# Substitutions in a minibinder against a Gfo/Idh/MocA-like oxidoreductase

A tryptophan on a β-strand, surrounded by aliphatic side chains, marked the target site. It belonged to a Gfo/Idh/MocA-like oxidoreductase N-terminal domain-containing protein from the Terrabacteria group. All structures were computed, and changes in binding reflect a model's assessment of each predicted interface, not measurements.

Target: MGHRDSWDDSREVRWGILGAGHISHRFASSLKKVDGARLVAAAGRTPAHVEEFCRAFSIDAAHGHASVDDNGDAAYDALIADPDIDAIYLALPHGMHTRWACRALCAGKAVLCEKPAVLSEEEALSIASTSRERGVLFMEAMKNRFCPMRTRVKDLLASGELGRRRVSFRLSA

Starting 64-residue minibinder: DEDDEDEEEYKRLGPEGKREFRRMRIETIRQFEEFDEENPGKKGKWKSIARVLLKAFLYAFLAN

In silico complex, binder last:
């Protein structure tokens, strides 16, 4: 029933974090500077890491979720079920992206997934169809400073996109 | 208004940062527009989320 049909542009976007690691810390630091956004919840495997993350970003301890014995599953489910969340930053290990992205989308939560979002076409189709069927936004984080330029050059060469992009850039990446 | 604030912060980026941010902005808008074409009834919420994301990335670039 937590429907959001009456959205008002003045409303804060309330964010939850899946995965309290280093990349999430960088996202959270940037998000804290954005007017119209608020970090409200975080989930991870390690209680101490989640507690410290919540303290660092002023997240209420009641909205910090950790679960050791199930590789974080109960914590992730608790965050996804949190009615105070509009959007989720998904920074779990790559093999976990599809499962948790789809569960979040099914719960009506927008998902921003850390790149690479998926490891196969089947996973990409699963997420895309879930997003479409539920009418819930899914976005892949575009650029990060850690994307290997070497891999990108190989992708451009293989795809035939050289006519639209400069070829000679990073040789040592 | 919001564009004005973004423009001020954008101007503080170095040349490489400006280039990377423009690429990211274009792709973020492309992803949003693809979604919006199939989901016209909830544009305001999803637009707010995409806008927040773009500003968060801008601040991430400024921090470097």
């Amino acid at each position: 029933m937590g429907h959001r049909d009456s959205w008002d542009d003045s409303r804060e976007v309330r964010w939850g974090i899946l995965g309290a690691g280093h990349i999430s810390h960088r996202f959270a630091s940037s998000l804290k500077k954005v007017d119209g956004a608020r970090l409200v919840a975080a989930a991870g495997r390690t209680p101490a890491h989640v507690e410290e993350f919540c303290r660092a970003f002023s997240i209420d301890a009641a909205h910090g979720h950790a679960s050791v014995d199930d590789n974080g599953d109960a914590a992730y489910d608790a965050l996804i079920a949190d009615p105070d969340i509009d959007a989720i930053y998904l920074a779990l290990p790559h093999g976990m992206h599809t499962r948790w992205a789809c569960r979040a989308l099914c719960a009506g939560k927008a998902v921003l997934c850390e790149k690479p979002a998926v490891l196969s076409e089947e996973e990409a189709l699963s997420i895309a169809s879930t997003s479409r069927e539920r009418g819930v936004l899914f976005m892949e984080a575009m650029k990060n400073r850690f994307c290997p330029m070497r891999t990108r050059v190989k992708d451009l060469l293989a795809s035939g996109e050289l006519g639209r992009r400069r070829v000679s850039f990073r040789l040592s990446a | 208004d919001e564009d004005d604030e973004d423009e001020e912060e954008y101007k503080r980026l170095g040349p490489e940062g400006k280039r990377e941010f423009r690429r990211m902005r274009i792709e973020t808008i492309r992803q949003f527009e693809e979604f919006d074409e199939e989901n016209p009834g909830k544009k305001g919420k999803w637009k707010s989320i995409a806008r927040v994301l773009l500003k968060a990335f801008l601040y991430a670039f400024l921090a470097n």

The binder's third helix lay across that tryptophan, W15, while its second helix covered target residues around L137 and M139. Below, substituted residues belong to the binder and their contact partners to the target.

## Mutant 1

A to S at position 60 changed a third-helix alanine with a backbone hydrogen bond to S30. Predicted binding was essentially unchanged, and the substitution was not kept. Serine retained that bond and added another to R26, without evident benefit.

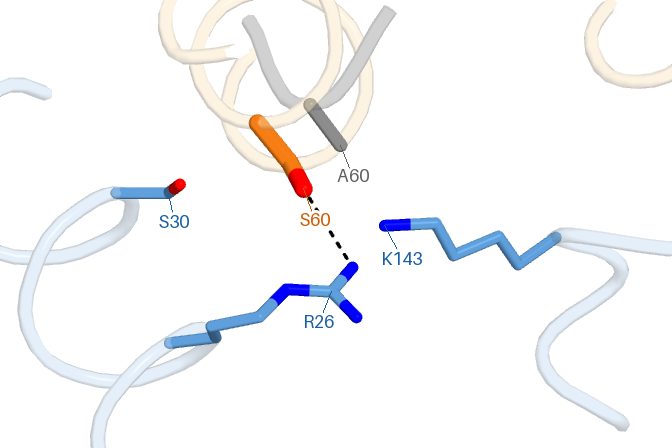
A to S at position 60 beside target R26 and S30, with the old side chain gray, the new one orange and target residues blue. Dashes in these pictures mark polar contacts in a single prediction; a bond that most other predictions lack is treated as absent in the text.

## Mutant 2

R to Y at position 19 accompanied F to L at position 35, both in the second helix. R19 had no lasting partner, whereas F35 rested against G135, V136 and L137. The mutant was a far poorer predicted binder and could not be placed reliably. Losing the broad aromatic face against this target loop was a plausible cause.

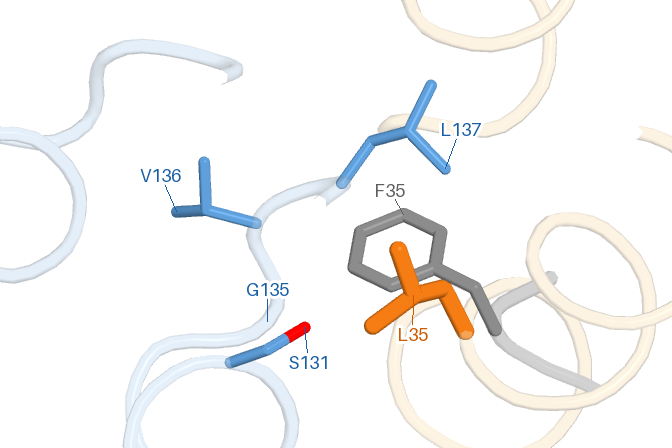
F to L at position 35 beside target G135, V136 and L137.

## Mutant 3

E to V at position 27 came with K to Y at position 45. E27 grazed M142, and K45 lay against R4 and W7 while forming a salt bridge with D86. The pair greatly underperformed in silico. Both substitutions removed charges, but without a dependable pose the cause remained unresolved.

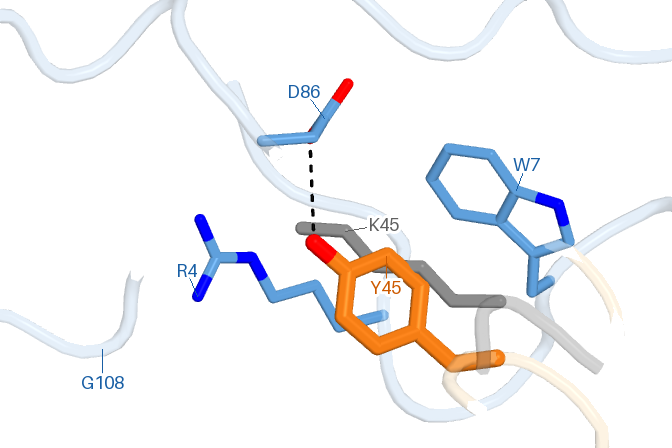
K to Y at position 45 near target R4, W7 and D86.

## Mutant 4

R to Q at position 19 altered a residue outside the interface, and I to Q at position 49 altered one nestled among V13, W15, A87 and L137. A much poorer predicted binder resulted, with no trustworthy placement. The greasy patch probably could not satisfy glutamine's polar amide.

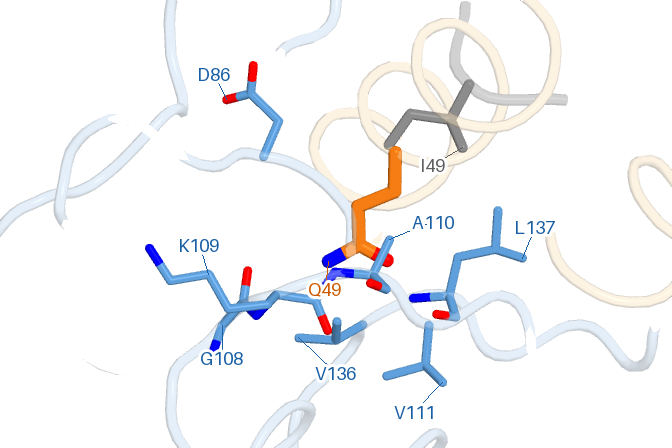
I to Q at position 49, overlaid on the earlier pose, near target A110, V136 and L137.

## Mutant 5

V to N at position 52 replaced a third-helix valine touching V13, W15, V34 and A37. The mutant outperformed the start in silico and became the best design so far. The binder shifted, and asparagine left V34 but kept the other partners and hydrogen-bonded to W15. That bond likely offset the cost of placing an amide in nonpolar surroundings.

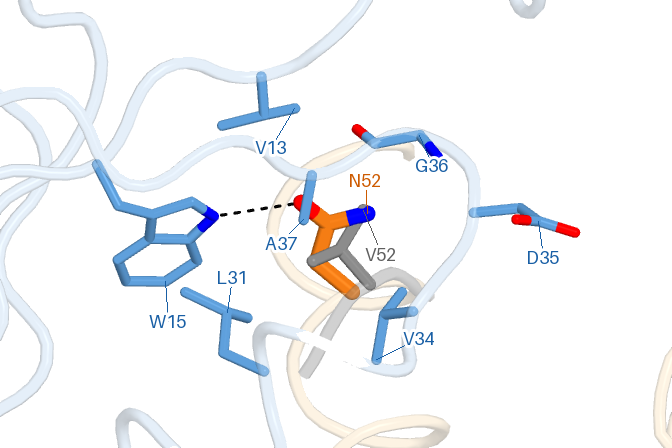
V to N at position 52 among target V13, W15, V34 and A37.

## Mutant 6

R to E at position 23 reversed a positive charge near the similarly charged R150, while I to V at position 49 trimmed the isoleucine beside V13 and W15. Predicted binding stayed level with the best design so far, which was retained. E23 formed a salt bridge with R145, and V49 kept its predecessor's partners and added A110. A slightly smaller branched side chain seemed tolerable.

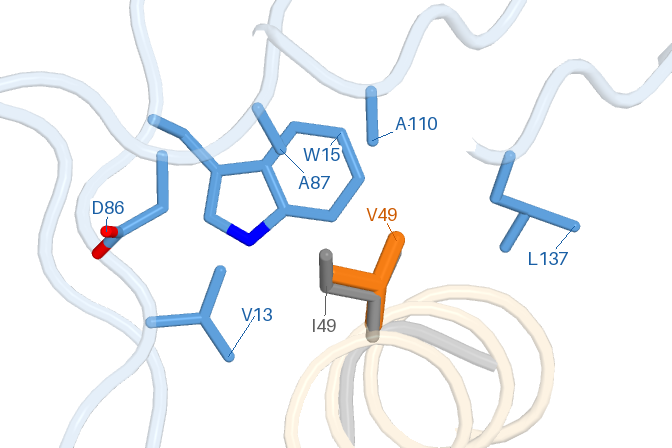
I to V at position 49 among target V13, W15, A87 and A110.

## Mutant 7

F to L at position 35 removed the ring lying on G135, V136 and L137, and K to R at position 43 changed a loop residue without a steady partner. In silico, this mutant underperformed by a wide margin. Leucine reached the same residues, but the binder moved, separating its E27 from M142 and breaking its Q31 hydrogen bond to the E140 backbone. The ring may have helped position the second helix.

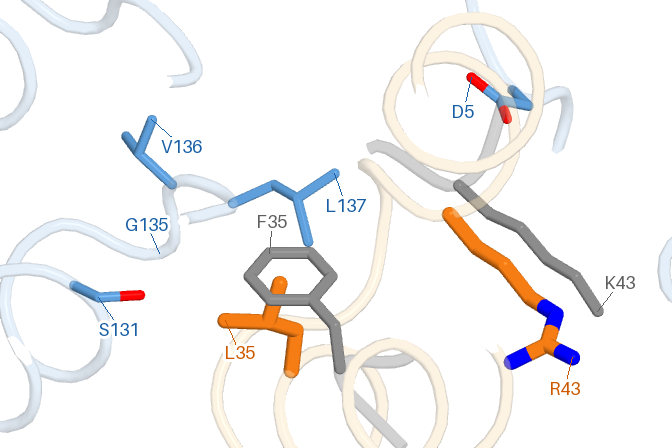
F to L at position 35 and K to R at position 43, with target G135, V136 and L137.

## Mutant 8

N to F at position 39 enlarged a loop residue that brushed R132 and G135. It gave a poorer predicted binder. Phenylalanine lay more fully against both, but accommodating it may have drawn the binder into its altered pose.

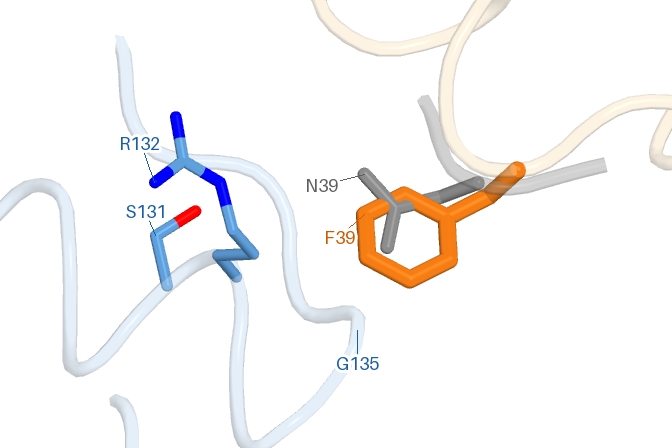
N to F at position 39 near target R132 and G135, with the old binder overlaid on the new pose.

## Mutant 9

E to T at position 20 shortened a second-helix glutamate resting on R145. The mutant underperformed in silico. Threonine found no stable partner, and the shifted binder's E27 left M142. A long acidic side chain probably suited the neighboring arginine better.

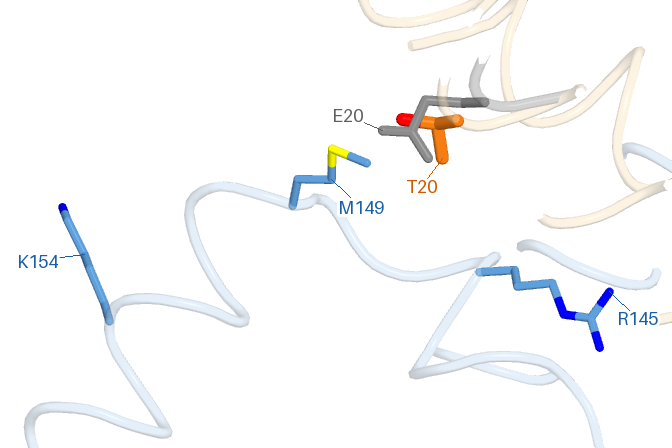
E to T at position 20 near target R145, M149 and K154.

## Mutant 10

The substitutions were E to R at position 27, K to R at 45, A to G at 56 and F to L at 61. Previously, E27 touched M142, K45 met W7 and D86, A56 sat against S30 and L31, and F61 leaned on R145. The combination was a poorer predicted binder. R27 and R45 formed salt bridges with E140 and D5, respectively, but approached the positive K115 and R11. G56 made only faint contact, and L61 had no steady partner. Repulsion, thinner packing and glycine's helix-weakening tendency could all have contributed.

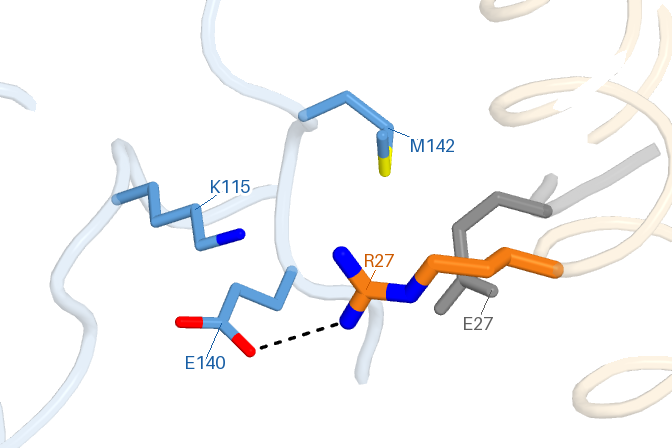
E to R at position 27 near target K115, E140 and M142.

## Mutant 11

This mutant combined G to D at position 41, I to F at 49, N to L at 52 and F to N at 61. G41 had no regular partner, I49 and N52 both touched V13 and W15, and F61 met R145. It underperformed severely in silico, leaving its placement uncertain. Crowding at position 49 and leucine's inability to replace the hydrogen bond to W15 were possible reasons.

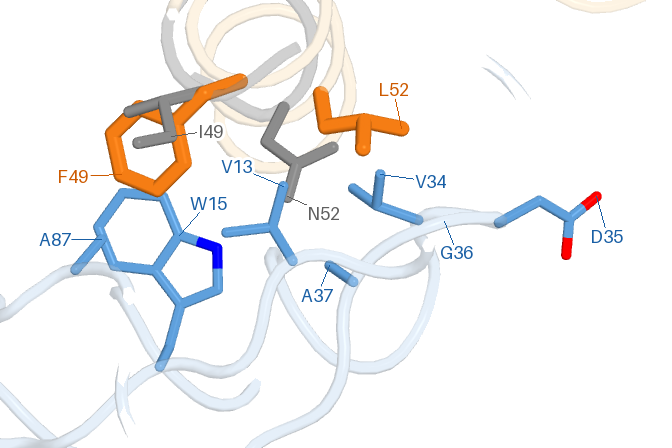
I to F at position 49 and N to L at position 52, overlaid on the earlier pose, near target V13 and W15.

## Mutant 12

F to Y at positions 32 and 35 added hydroxyls to a ring skimming M139 and to the ring covering G135 through L137. The result was a much poorer predicted binder. Y32 disengaged, and Y35 hydrogen-bonded to S131 but left L137. Binder E34 gained a salt bridge to R150, while binder Q31 and E38 lost their links to E140 and R132. The hydroxyls apparently favored a less suitable seating of the helix.

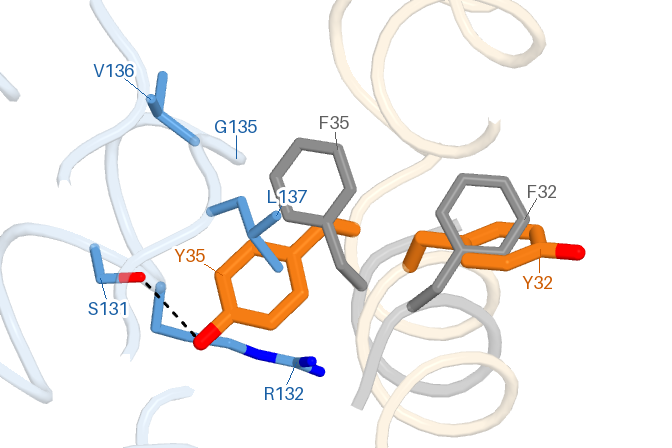
F to Y at positions 32 and 35, with target S131, R132 and L137.

## Mutant 13

R to E at position 23, near R150, was paired with N to F at position 52, which replaced the amide bonded to W15. This pair heavily underperformed in silico. E23 had no lasting contact, while F52 touched W15, L31, V34 and A37. Binder I49, L53 and A56 each lost a partner, suggesting that the bulky ring displaced the third helix.

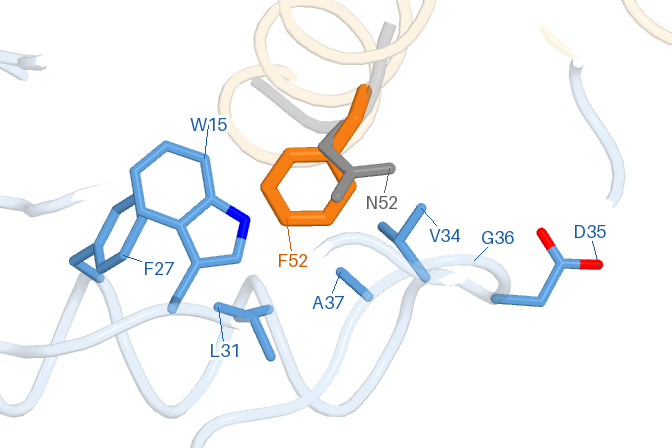
N to F at position 52 among target W15, L31, V34 and A37.

## Mutant 14

E to R at position 27 joined E to D at 38, S to D at 48 and I to A at 49. E27 had touched M142, E38 had paired with R132, S48 had hydrogen-bonded to W7, and I49 had filled the patch beside W15. The mutant was a poorer predicted binder. R27 and D38 formed salt bridges with E140 and R132, but D48 and A49 scarcely reached the target. Reduced third-helix packing was a likely contributor.

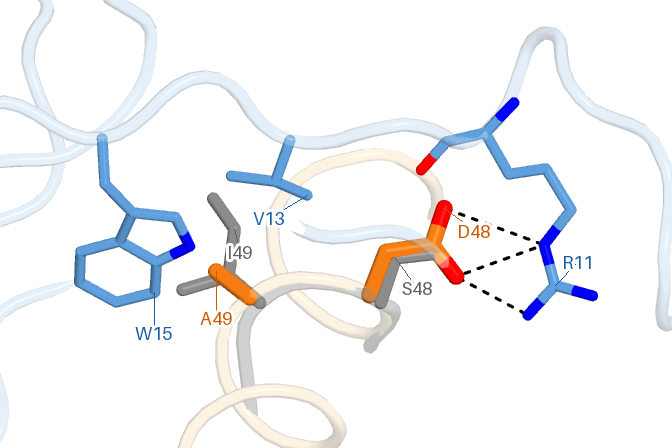
I to A at position 49 and S to D at position 48 near target R11, V13 and W15, with the old binder overlaid on the new pose.

## Mutant 15

The substitutions were R to E at position 23, W to Y at 46, S to A at 48 and A to S at 60. R23 had sat near R150, W46 against A110, V136 and L137, S48 against W7, and A60 lightly on S30. This better predicted binder became the best design so far. In a shifted pose, Y46 kept A110 and L137 and hydrogen-bonded to the G135 backbone. E23 grazed M142, A48 stayed on W7, and S60 touched F146 and made a backbone hydrogen bond to S30. The new bonds and relief of charge repulsion may have outweighed losing the salt bridge from binder K45 to D86, although no single substitution could be credited.

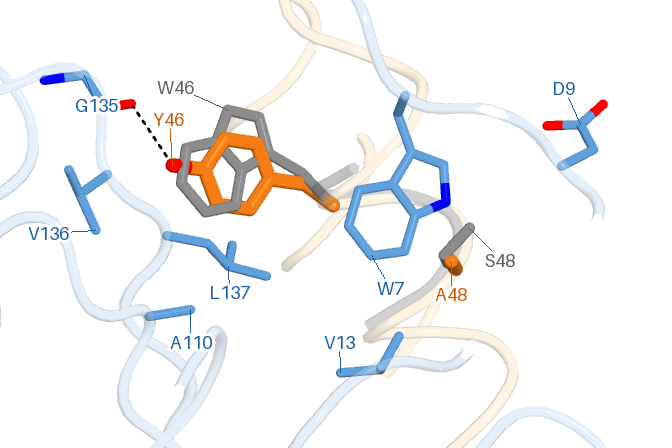
W to Y at position 46 and S to A at position 48, with target W7, A110, G135 and L137.

## Mutant 16

F to Y at position 35, alone this time, modified the ring against G135, V136 and L137. It underperformed in silico. Tyrosine kept those partners and bonded to the G135 backbone, but binder K42 lost its own bond there and binder M24 left R145. The hydroxyl seemingly exchanged one bond for another while disturbing the pose.

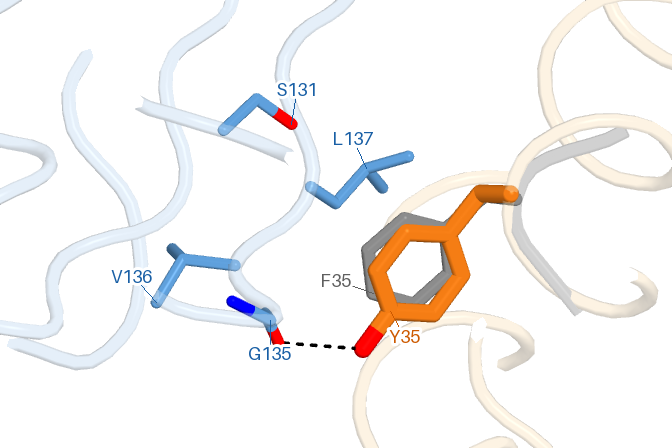
F to Y at position 35 beside target G135, V136 and L137.

## Mutant 17

E to S at position 27 and L to V at position 53 shortened one side chain touching M142 and another touching L112 and M139. The mutant outperformed the best design so far in silico and replaced it. S27 hydrogen-bonded to the M142 backbone and met N144, while V53 added W15 to its partners. Binder E20 gained a salt bridge with K143, and binder E23 a backbone bond with N144. Although some packing was lost elsewhere, smaller side chains may have let the second helix settle against this target loop.

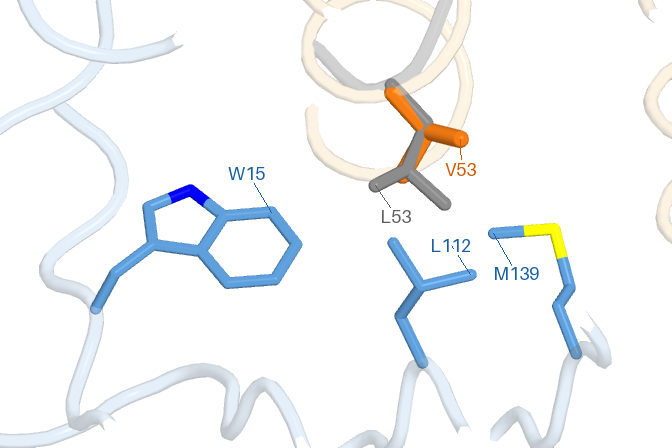
L to V at position 53 among target W15, L112 and M139, with the old binder overlaid on the new pose.

## Mutant 18

E to R at position 33 changed a residue with no steady partner, and Y to Q at position 59 replaced a ring against S30, K33 and V34. The mutant was a comparable predicted binder and was not kept. R33 remained free, and Q59 held S30 and K33. The binder shifted and lost its hydrogen bonds to the M142 and N144 backbones, so the contacts did not readily explain the tie.

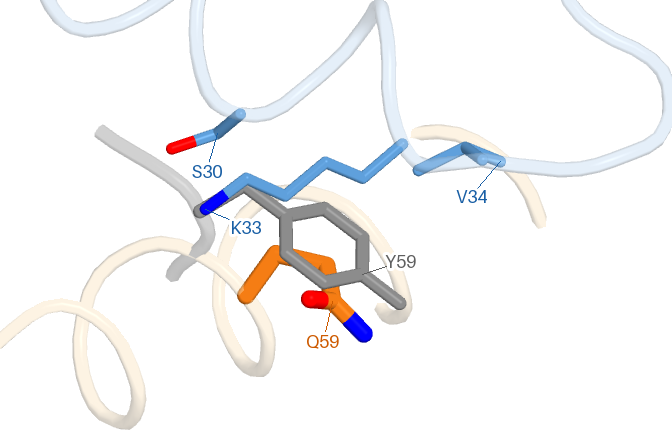
Y to Q at position 59 beside target S30, K33 and V34.

## The final design and the target's preferences

Mutant 17 was the best overall and a far better predicted binder than the start. It carried the substituted residues E23, S27, Y46, A48, N52, V53 and S60 in a confidently modelled interface.

Final sequence: DEDDEDEEEYKRLGPEGKREFREMRISTIRQFEEFDEENPGKKGKYKAIARNVLKAFLYSFLAN

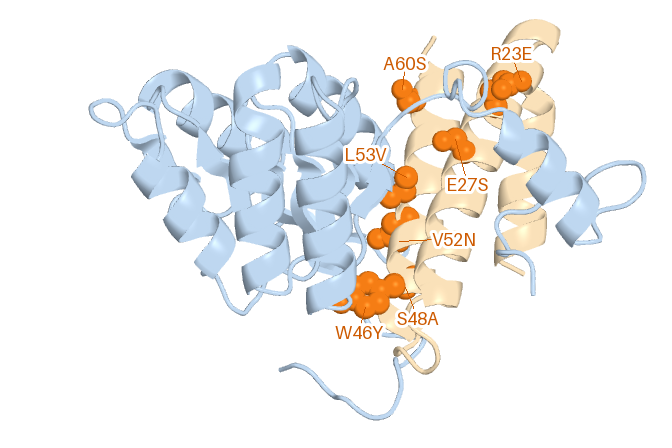
The final complex, with the target pale blue, the binder pale orange and side chains differing from the start as orange spheres.

The predictions favored compact third-helix side chains around target W15: isoleucine or valine at binder position 49, a hydrogen-bonding asparagine at 52, an aliphatic residue at 53 and alanine at 56. Only the asparagine's benefit was shown in isolation. Against target G135 through L137, they favored phenylalanine at 35, with tyrosine at 46 supported as part of a combination. Along target M142 through R145, the preferred design offered glutamate at 20 for the basic residues and serine at 27 for the backbone, while binder Q31 bonded to the nearby E140 backbone.

The predictions disfavored tyrosine at 35, phenylalanine at 39 and threonine at 20. Combinations also argued against leucine at 35, glutamine, alanine or phenylalanine at 49, and large hydrophobic residues at 52. An added contact was no assurance of better predicted binding, especially when it came at the expense of contacts elsewhere.